A binder for this site on the UPF0225 protein ThimaDRAFT_0760, from Bacteria, has to satisfy mixed chemistry. Aromatic and aliphatic side chains that favor burial lie among acidic groups and loop backbone that need water or polar partners.

Target sequence: MKLLDQCPCGAAAQYPACCGRYLDADLLADTAEALMRSRYVAYVRGRTDYLLRTWHPSTRPPMLDLEGSEPVRWLGLQVRRVEAGGADDRHGIVEFVARYKVGGRAHRLHETSRFAREEGRWFYVDAMV

Starting minibinder, 90 residues: RRRRRRRFSLALVRLRLRSTDERGNVSYASLFLLVRYPRGGSDESLFEALKPILEHYLSKGTIEIEVEVDDRRYLATLNEKGEIEYEEIQ

In silico complex, binder last:
């Protein structure tokens, strides 16, 4: 048993039983918050395929290219607020703070993100202005 | 096998897209992207790395894109030849 196998998203569960369900086992996140946490873990694990396919087509970038760059050290995720985005909703809002280091310099991403559910799938749409 | 020196960094870039819909209504969307670019690069090298992304959005009804990186802000548009132009803003 490894304590270090806890999910990077900050939930009190081990990765395979948490975000690993979505990243590795093709289960669909049932809430906007679950999708948001899984997308953070996708950044931690370099899963650009997951990021792109969970990105709403209206705002999806044409590519994400993270290969060969300086390593990113993800320091943590804090979910601050969730509005709607439940299993029966079609829209959701998640406010979070993620912290990381690149090249020894610390960075803080504070975003209030919009999510939409279409044809049974949650998608990240964009950040609120 | 010899490890090569890393020549690229990641920048966290915020894009604010100003777009129109079919009816002419203006809307905004903001996105955060990690973008790979040459280490120690200039604004020109950053915008070369951003080029396919900016071209993608500007070809799909986005009128202009505000780009923010490391507290610096730029406005990017397409000129009449379809080339990216950018200018640092306050």

All structures and outcomes here come from computer prediction, and none is measured in an assay.

The binder lays two strands and a helix against the target. Its first strand follows the target loop around Ser69 and Glu70, its second runs past target Trp55, Tyr43 and Asp65, and its helix rests on target Pro62. Each mutant is built on and compared with the reference, the best design so far, which is initially the starting design.

## Leu33Pro

Leu33Pro is predicted to weaken binding greatly. In the reference, this second-strand leucine packs against target Trp55 and Pro61, whereas the mutant has no reliable docked structure. Proline lacks a backbone NH and restricts the chain's geometry, so it probably distorts the strand as well as removing the leucine's packing.

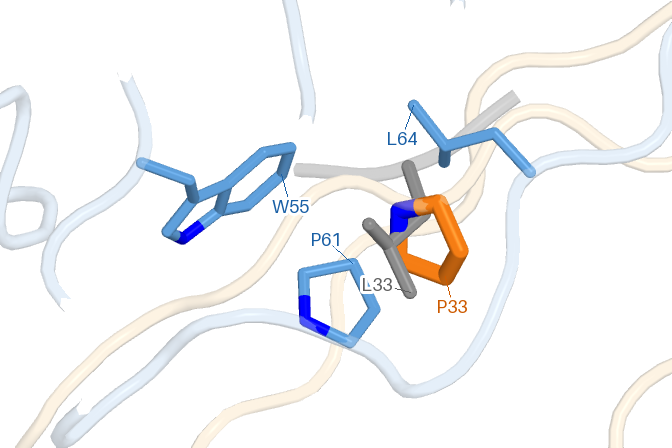
Leu33Pro is overlaid on the reference pose near target Trp55, Pro61 and Leu64, with the old side chain gray, the new one orange and target residues blue. The close-ups each come from a single predicted structure, whose polar contacts are dashed; a bond that most other predictions lack is treated as absent in the text.

## Arg6Lys and Leu10Ala

Together, Arg6Lys and Leu10Ala are predicted to weaken binding sharply. Binder loop residue Arg6 lies against target Ser69 and Glu70, but lysine keeps no stable contact. On the first strand, Leu10 covers target Leu66 and Ser69, while alanine only grazes target Val102. Binder Leu34 gains contact with target Val72. Lost nonpolar bulk at position 10 is a plausible cause, although the two changes cannot be separated.

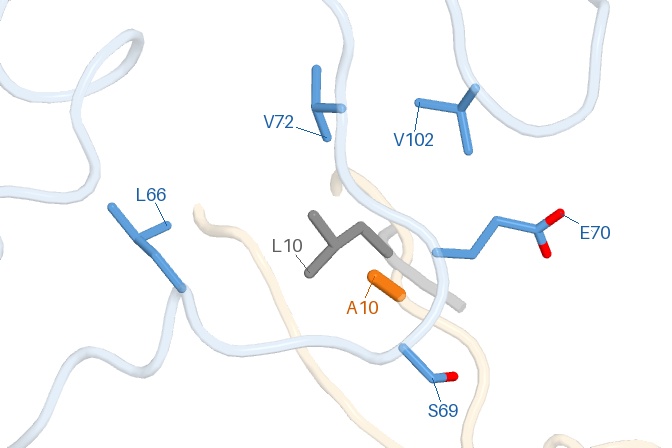
Leu10Ala is shown with target Leu66, Ser69, Glu70, Val72 and Val102.

## Leu33Phe

Weaker binding is predicted for Leu33Phe. The ring keeps the leucine's contact with target Pro61 and reaches target Leu64, but gives up target Trp55. Both side chains are hydrophobic, which suggests that shape matters here: a branched leucine may fit against the tryptophan better than a broad, rigid ring.

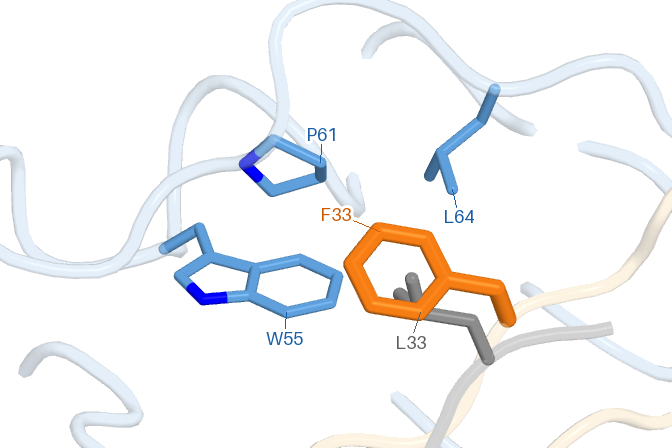
Leu33Phe is shown with target Trp55, Pro61 and Leu64.

## Leu31Ala and Leu34Gln

The mutant carrying Leu31Ala and Leu34Gln is predicted to bind far more weakly. On the second strand, Leu31 packs against target Trp55 and Asp126, and Leu34 against target Tyr43 and Leu66. No dependable complex emerges once they are replaced. Shrinking one leucine and making the other polar could each undermine hydrophobic packing.

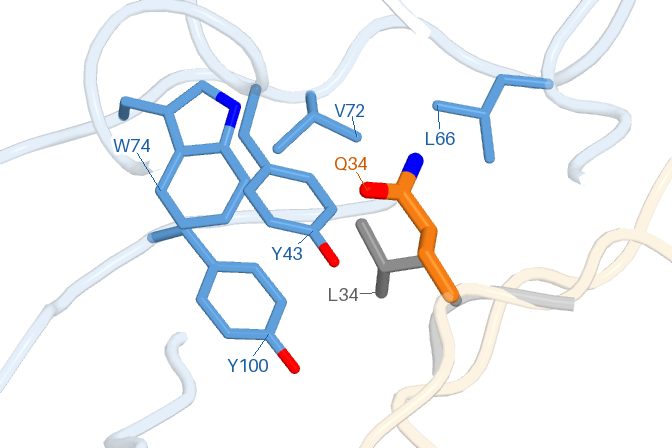
Leu34Gln is overlaid on the reference pose near target Tyr43, Leu66, Trp74 and Tyr100.

## Arg6His and Leu34Tyr

Combining Arg6His with Leu34Tyr is predicted to weaken binding severely. Histidine loses the arginine's contacts with target Ser69 and Glu70. Tyrosine, however, retains target Tyr43 and Leu66 and adds target Val72 and Trp74, so broader contact does not guarantee a better prediction. Its hydroxyl may be costly to bury, or the loop change may be responsible; the contacts leave this open.

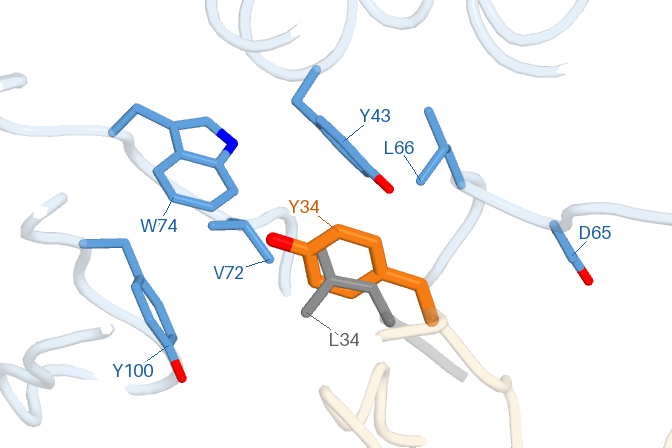
Leu34Tyr is shown with target Tyr43, Leu66, Val72 and Trp74.

## Arg36Ile and Ile53Arg

Arg36Ile with Ile53Arg is predicted to weaken binding greatly. Second-strand Arg36 forms a salt bridge with target Asp65 and a hydrogen bond to the backbone of target Glu67, while Ile53 in the helix packs on target Pro62. The mutant's placement is uncertain. Each swap looks mismatched, since one removes an acid's charged partner and the other brings charge to a nonpolar contact.

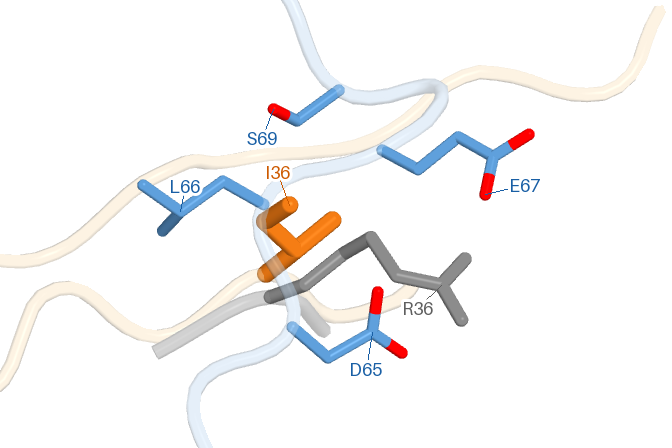
Arg36Ile is overlaid on the reference pose near target Asp65, Leu66 and Glu67.

## Arg36His

On its own, Arg36His is predicted to weaken binding. Histidine touches target Asp65, Glu67 and Gly68 and hydrogen bonds to the backbone of the latter two, but the salt bridge disappears. Binder Leu10 also loses target Ser69, and binder Leu34 loses target Tyr43. A shorter, mostly neutral side chain seems a poor substitute for a positive charge here.

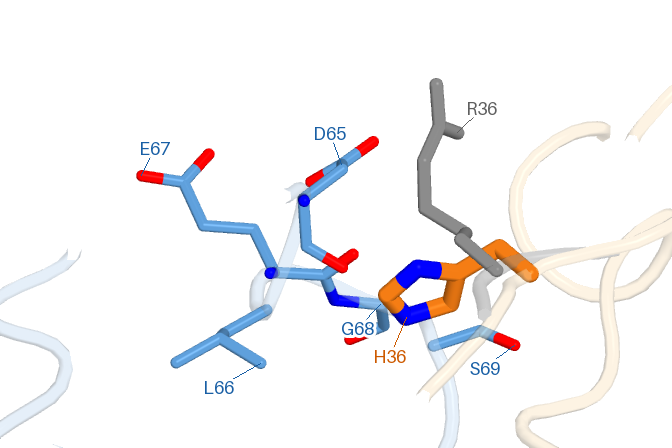
Arg36His is shown with target Asp65, Glu67 and Gly68.

## Phe8Leu and Leu12Ile

The first-strand changes Phe8Leu and Leu12Ile are predicted to weaken binding. Phe8 makes a backbone-to-backbone hydrogen bond with target Glu70, whereas Leu8 bonds through backbone to target Ser69. Ile12 keeps the leucine's contact with target Tyr100 and adds target Val102, but binder Leu10 loses target Ser69. The strand may sit less well along the loop, through either change or both.

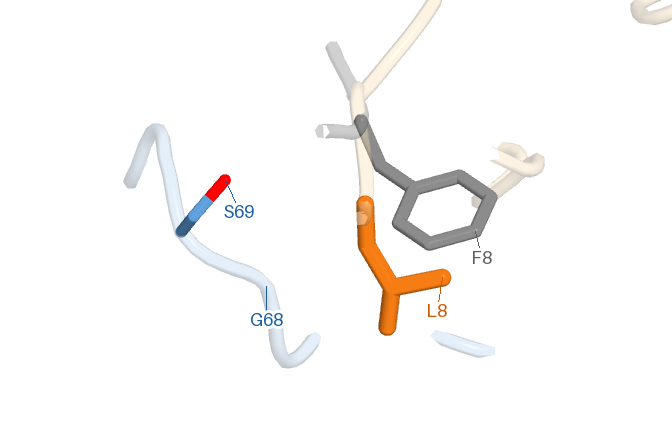
Phe8Leu is shown with target Gly68 and Ser69.

## Leu12Val and Leu33Lys

A large loss of binding strength is predicted for Leu12Val with Leu33Lys. The original leucines meet target Tyr100 and the target Trp55–Pro61 patch, respectively, and the mutant cannot be docked with confidence. Valine shortens the reach of position 12, while lysine brings charge to a nonpolar surface. Either could contribute.

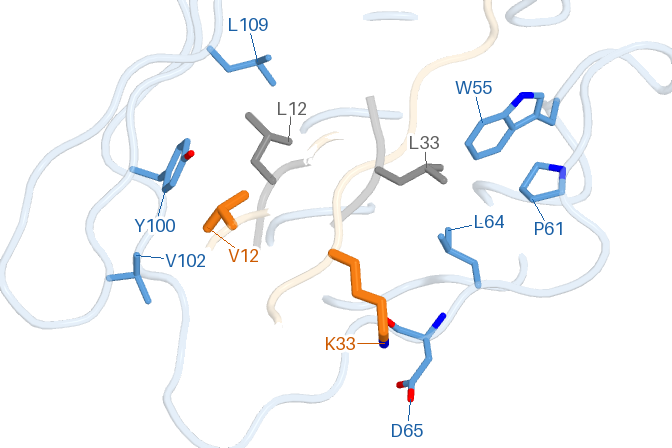
Leu12Val and Leu33Lys are shown with target residues including Trp55, Pro61, Tyr100 and Val102.

## Arg36Glu

Arg36Glu is predicted to weaken binding drastically. In place of the arginine's links to target Asp65 and Glu67, the prediction offers no trustworthy arrangement. The charge reversal probably turns attraction into repulsion along this acidic loop.

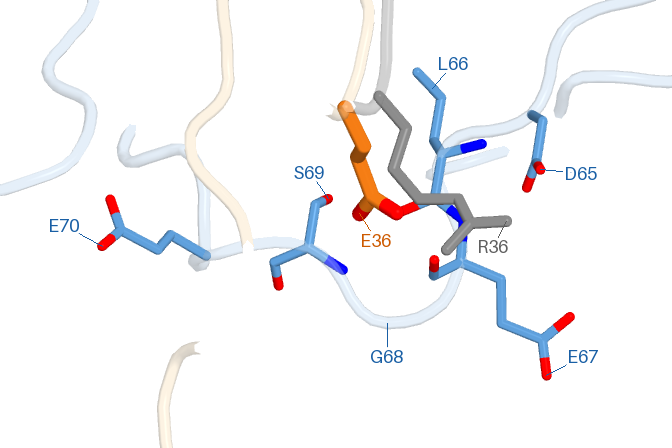
Arg36Glu is overlaid on the reference pose near target Asp65, Glu67 and Glu70.

## Arg36Lys

Arg36Lys is predicted to strengthen binding. Lysine preserves both the salt bridge with target Asp65 and the hydrogen bond to the backbone of target Glu67, and it adds packing against target Leu66. Set beside histidine and glutamate, this suggests that the position needs positive charge, with lysine's slimmer tip perhaps fitting better than arginine's. This mutant becomes the reference, and Lys36 is carried forward.

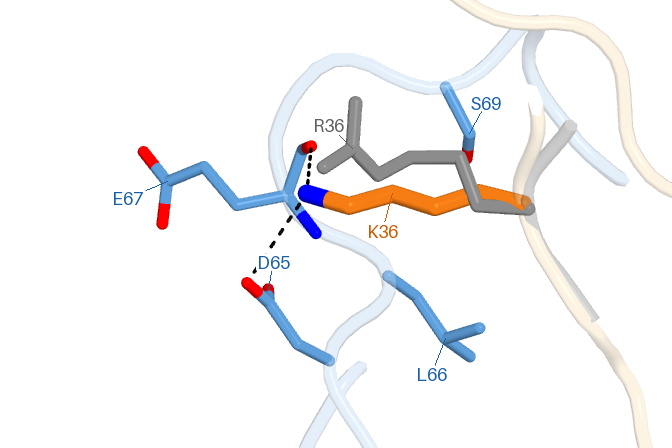
Arg36Lys is shown with target Asp65, Leu66 and Glu67.

## Ala29Glu and Leu34Asp

Introducing Ala29Glu and Leu34Asp is predicted to weaken binding greatly. In the reference, second-strand Ala29 sits against target Asp126, and Leu34 against target Tyr43 and Leu66. The mutant yields no convincing complex. One new carboxylate would face another acid and the other would be buried among hydrophobic groups, so both are suspect.

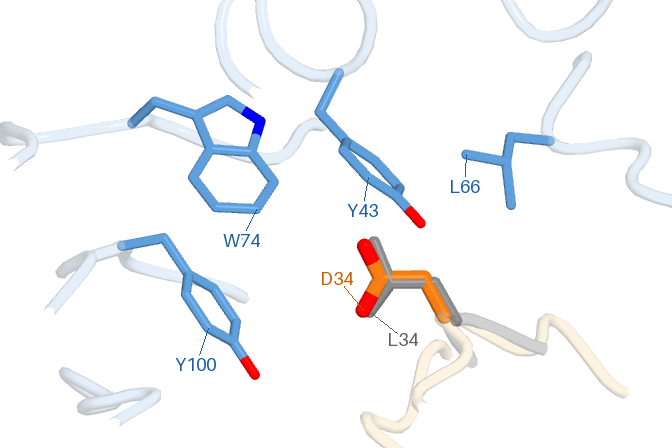
Leu34Asp is overlaid on the reference pose near target Tyr43, Leu66, Trp74 and Tyr100.

## Arg6Glu

Arg6Glu leaves predicted binding about the same, and the reference stays. Arginine lies along target Ser69, Glu70 and Pro71, while glutamate merely brushes target Gly68. Tolerance of a charge reversal suggests that this loop position contributes little. It also hints that the partner changes mattered more in the earlier Lys6 and His6 mutants, although those had a different reference.

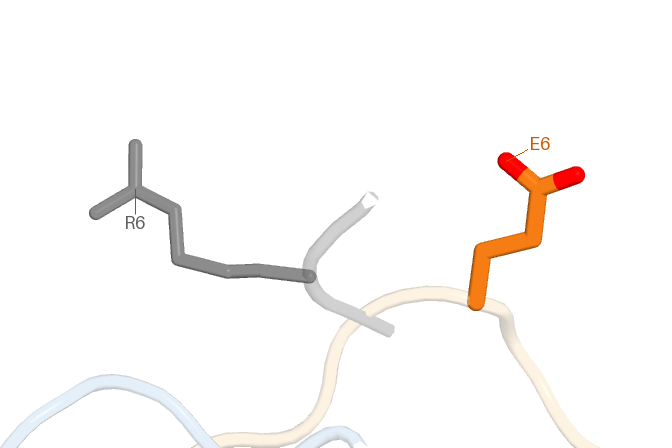
Arg6Glu is shown with the old binder overlaid on the new pose and no target residue near enough to draw.

## His56Phe

With His56Phe, predicted binding is essentially unchanged. Either ring on this helix packs against target Pro62, but phenylalanine loses the hydrogen bond to the backbone of target Arg60. Elsewhere, binder Lys60 gains a hydrogen bond to the backbone of target Ser58, and binder Phe32 loses target Glu111. These shifts may offset each other, and the change is not kept.

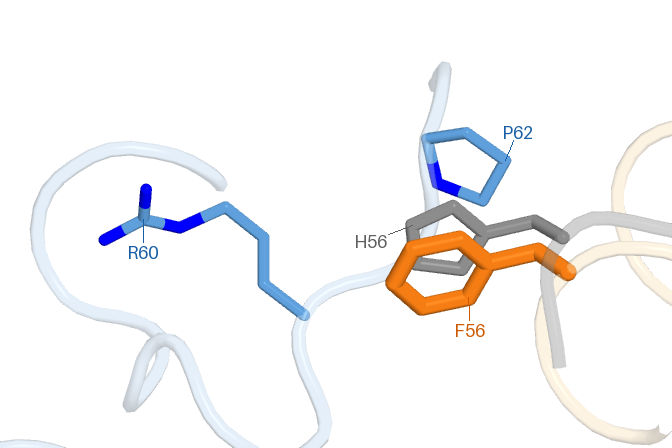
His56Phe is shown with target Arg60 and Pro62.

## Phe8Tyr and Lys60Val

Phe8Tyr and Lys60Val together make little difference to predicted binding, and neither is kept. Like phenylalanine, Tyr8 packs on target Gly68 and Ser69 and forms backbone hydrogen bonds with target Gly68 and Glu70. Binder loop residue Lys60 only skims target Pro57, and valine has no lasting contact. Binder Phe32 trades target Glu111 for target Tyr43. The preserved ring and backbone pairing may explain the tolerance.

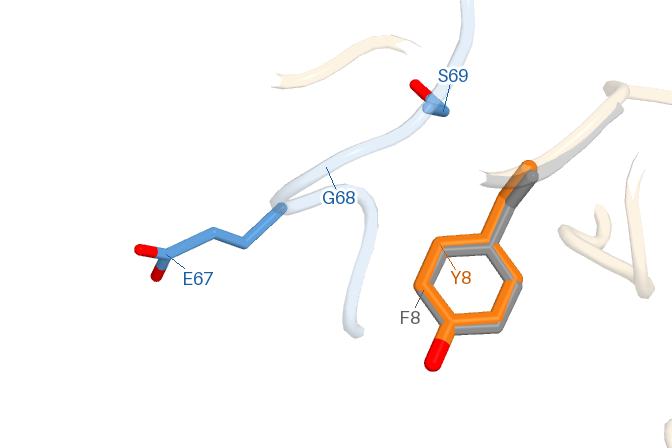
Phe8Tyr is shown with target Glu67, Gly68 and Ser69.

## Leu34Ile and Lys60Ile

Binding is predicted to hold steady with Leu34Ile and Lys60Ile, so the reference stands. Ile34 meets target Tyr43 and Leu66 just as leucine does, apparently supplying equivalent hydrophobic bulk. Ile60 drops the lysine's marginal contact with target Pro57, and binder Arg6 leaves target Ser69 and Glu70, consistent with both positions being peripheral.

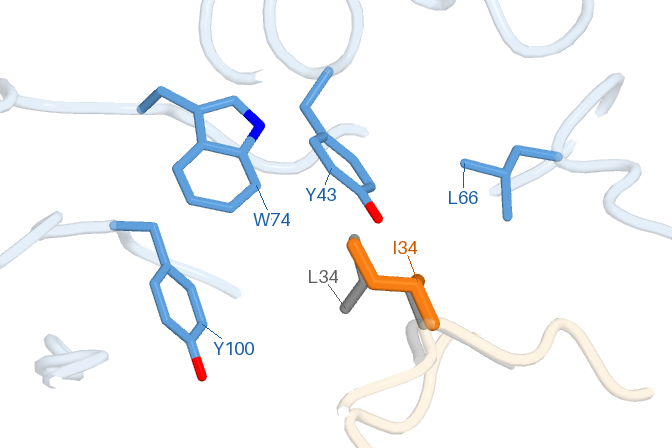
Leu34Ile is shown with target Tyr43, Leu66, Trp74 and Tyr100.

## Arg7Lys

Arg7Lys is predicted to have little effect on binding and is not adopted. In the binder's loop, Arg7 makes a backbone-to-backbone hydrogen bond with target Gly68, which lysine only grazes. That bond seems dispensable.

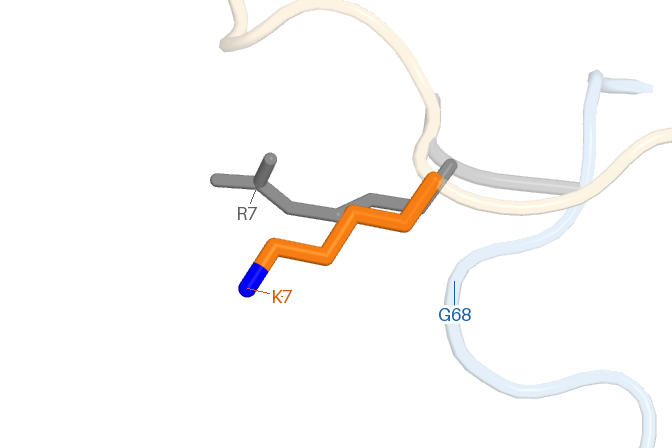
Arg7Lys is shown with target Gly68.

## Leu10Tyr and Leu34Val

Pairing Leu10Tyr with Leu34Val is predicted to weaken binding sharply. Leu10 packs on target Ser69 and bonds through backbone to target Glu70, while Leu34 covers target Tyr43 and Leu66. No reliable binding geometry emerges for the mutant. Tyrosine may crowd the loop, valine may underfill the hydrophobic patch, or both.

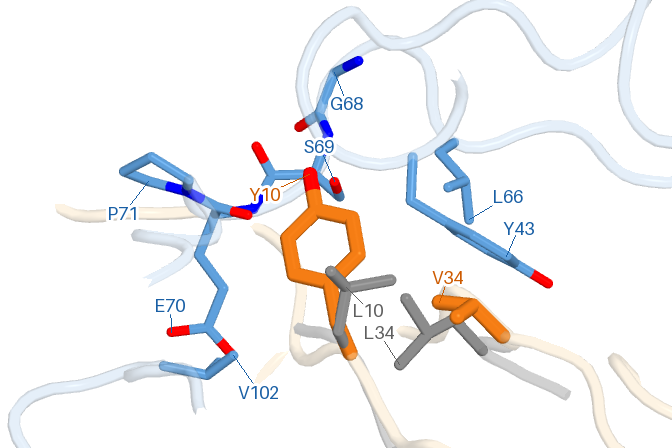
Leu10Tyr and Leu34Val are overlaid on the reference pose near target Tyr43, Leu66, Ser69 and Glu70.

## Phe32Arg and Leu34Phe

Phe32Arg with Leu34Phe is predicted to strengthen binding. Second-strand Phe32 packs against target Leu109, Glu111 and Ala127; arginine keeps Leu109 and forms a salt bridge with Glu111. Phe34 retains target Tyr43 and Leu66 and extends to target Trp74 and Tyr100, while binder Arg6 loses target Ser69. Charge pairing and fuller aromatic packing, without tyrosine's hydroxyl, could both help, but neither change is tested alone. Both enter the new reference.

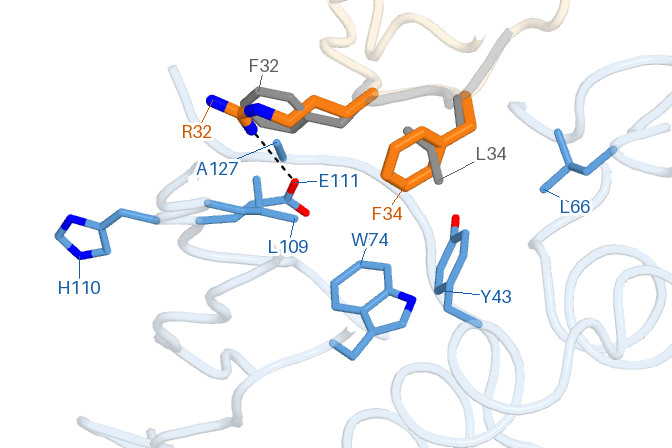
Phe32Arg and Leu34Phe are shown with target Tyr43, Leu66, Trp74, Leu109 and Glu111.

## What the predictions favor

The best design overall carries Phe32Arg, Leu34Phe and Arg36Lys. Its interface is modelled with confidence, and it is predicted to bind far more strongly than the starting design.

Final sequence: RRRRRRRFSLALVRLRLRSTDERGNVSYASLRLFVKYPRGGSDESLFEALKPILEHYLSKGTIEIEVEVDDRRYLATLNEKGEIEYEEIQ

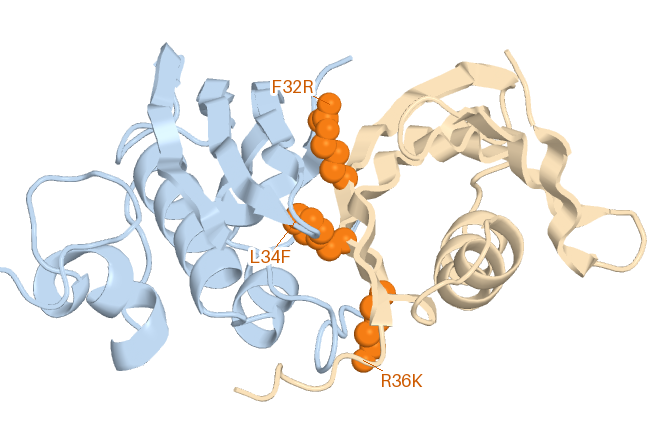
The final complex shows the target in pale blue, the binder in pale orange and side chains that differ from the start as orange spheres.

The predictions favor an interface centered on the binder's second strand. Position 36 wants a positive charge beside target Asp65, preferably lysine, and position 33 wants leucine against target Trp55 and Pro61. With evidence only from paired changes, they also favor a sizeable nonpolar residue at 34, especially phenylalanine reaching target Tyr43, Leu66, Trp74 and Tyr100, and arginine at 32 beside target Glu111.

Around this core, the best design retains Phe8 and Leu10 along the target loop, Leu31 on target Trp55, Ile53 on target Pro62 and a backbone hydrogen bond between binder Ser30 and target Ala127. Binder positions 6, 7, 56 and 60 appear more forgiving.

The predictions argue against proline or phenylalanine at 33 and histidine or glutamate at 36. More tentatively, they disfavor shrinking the interface leucines, placing polar or charged groups on the hydrophobic patches, and setting an acid opposite target Asp126.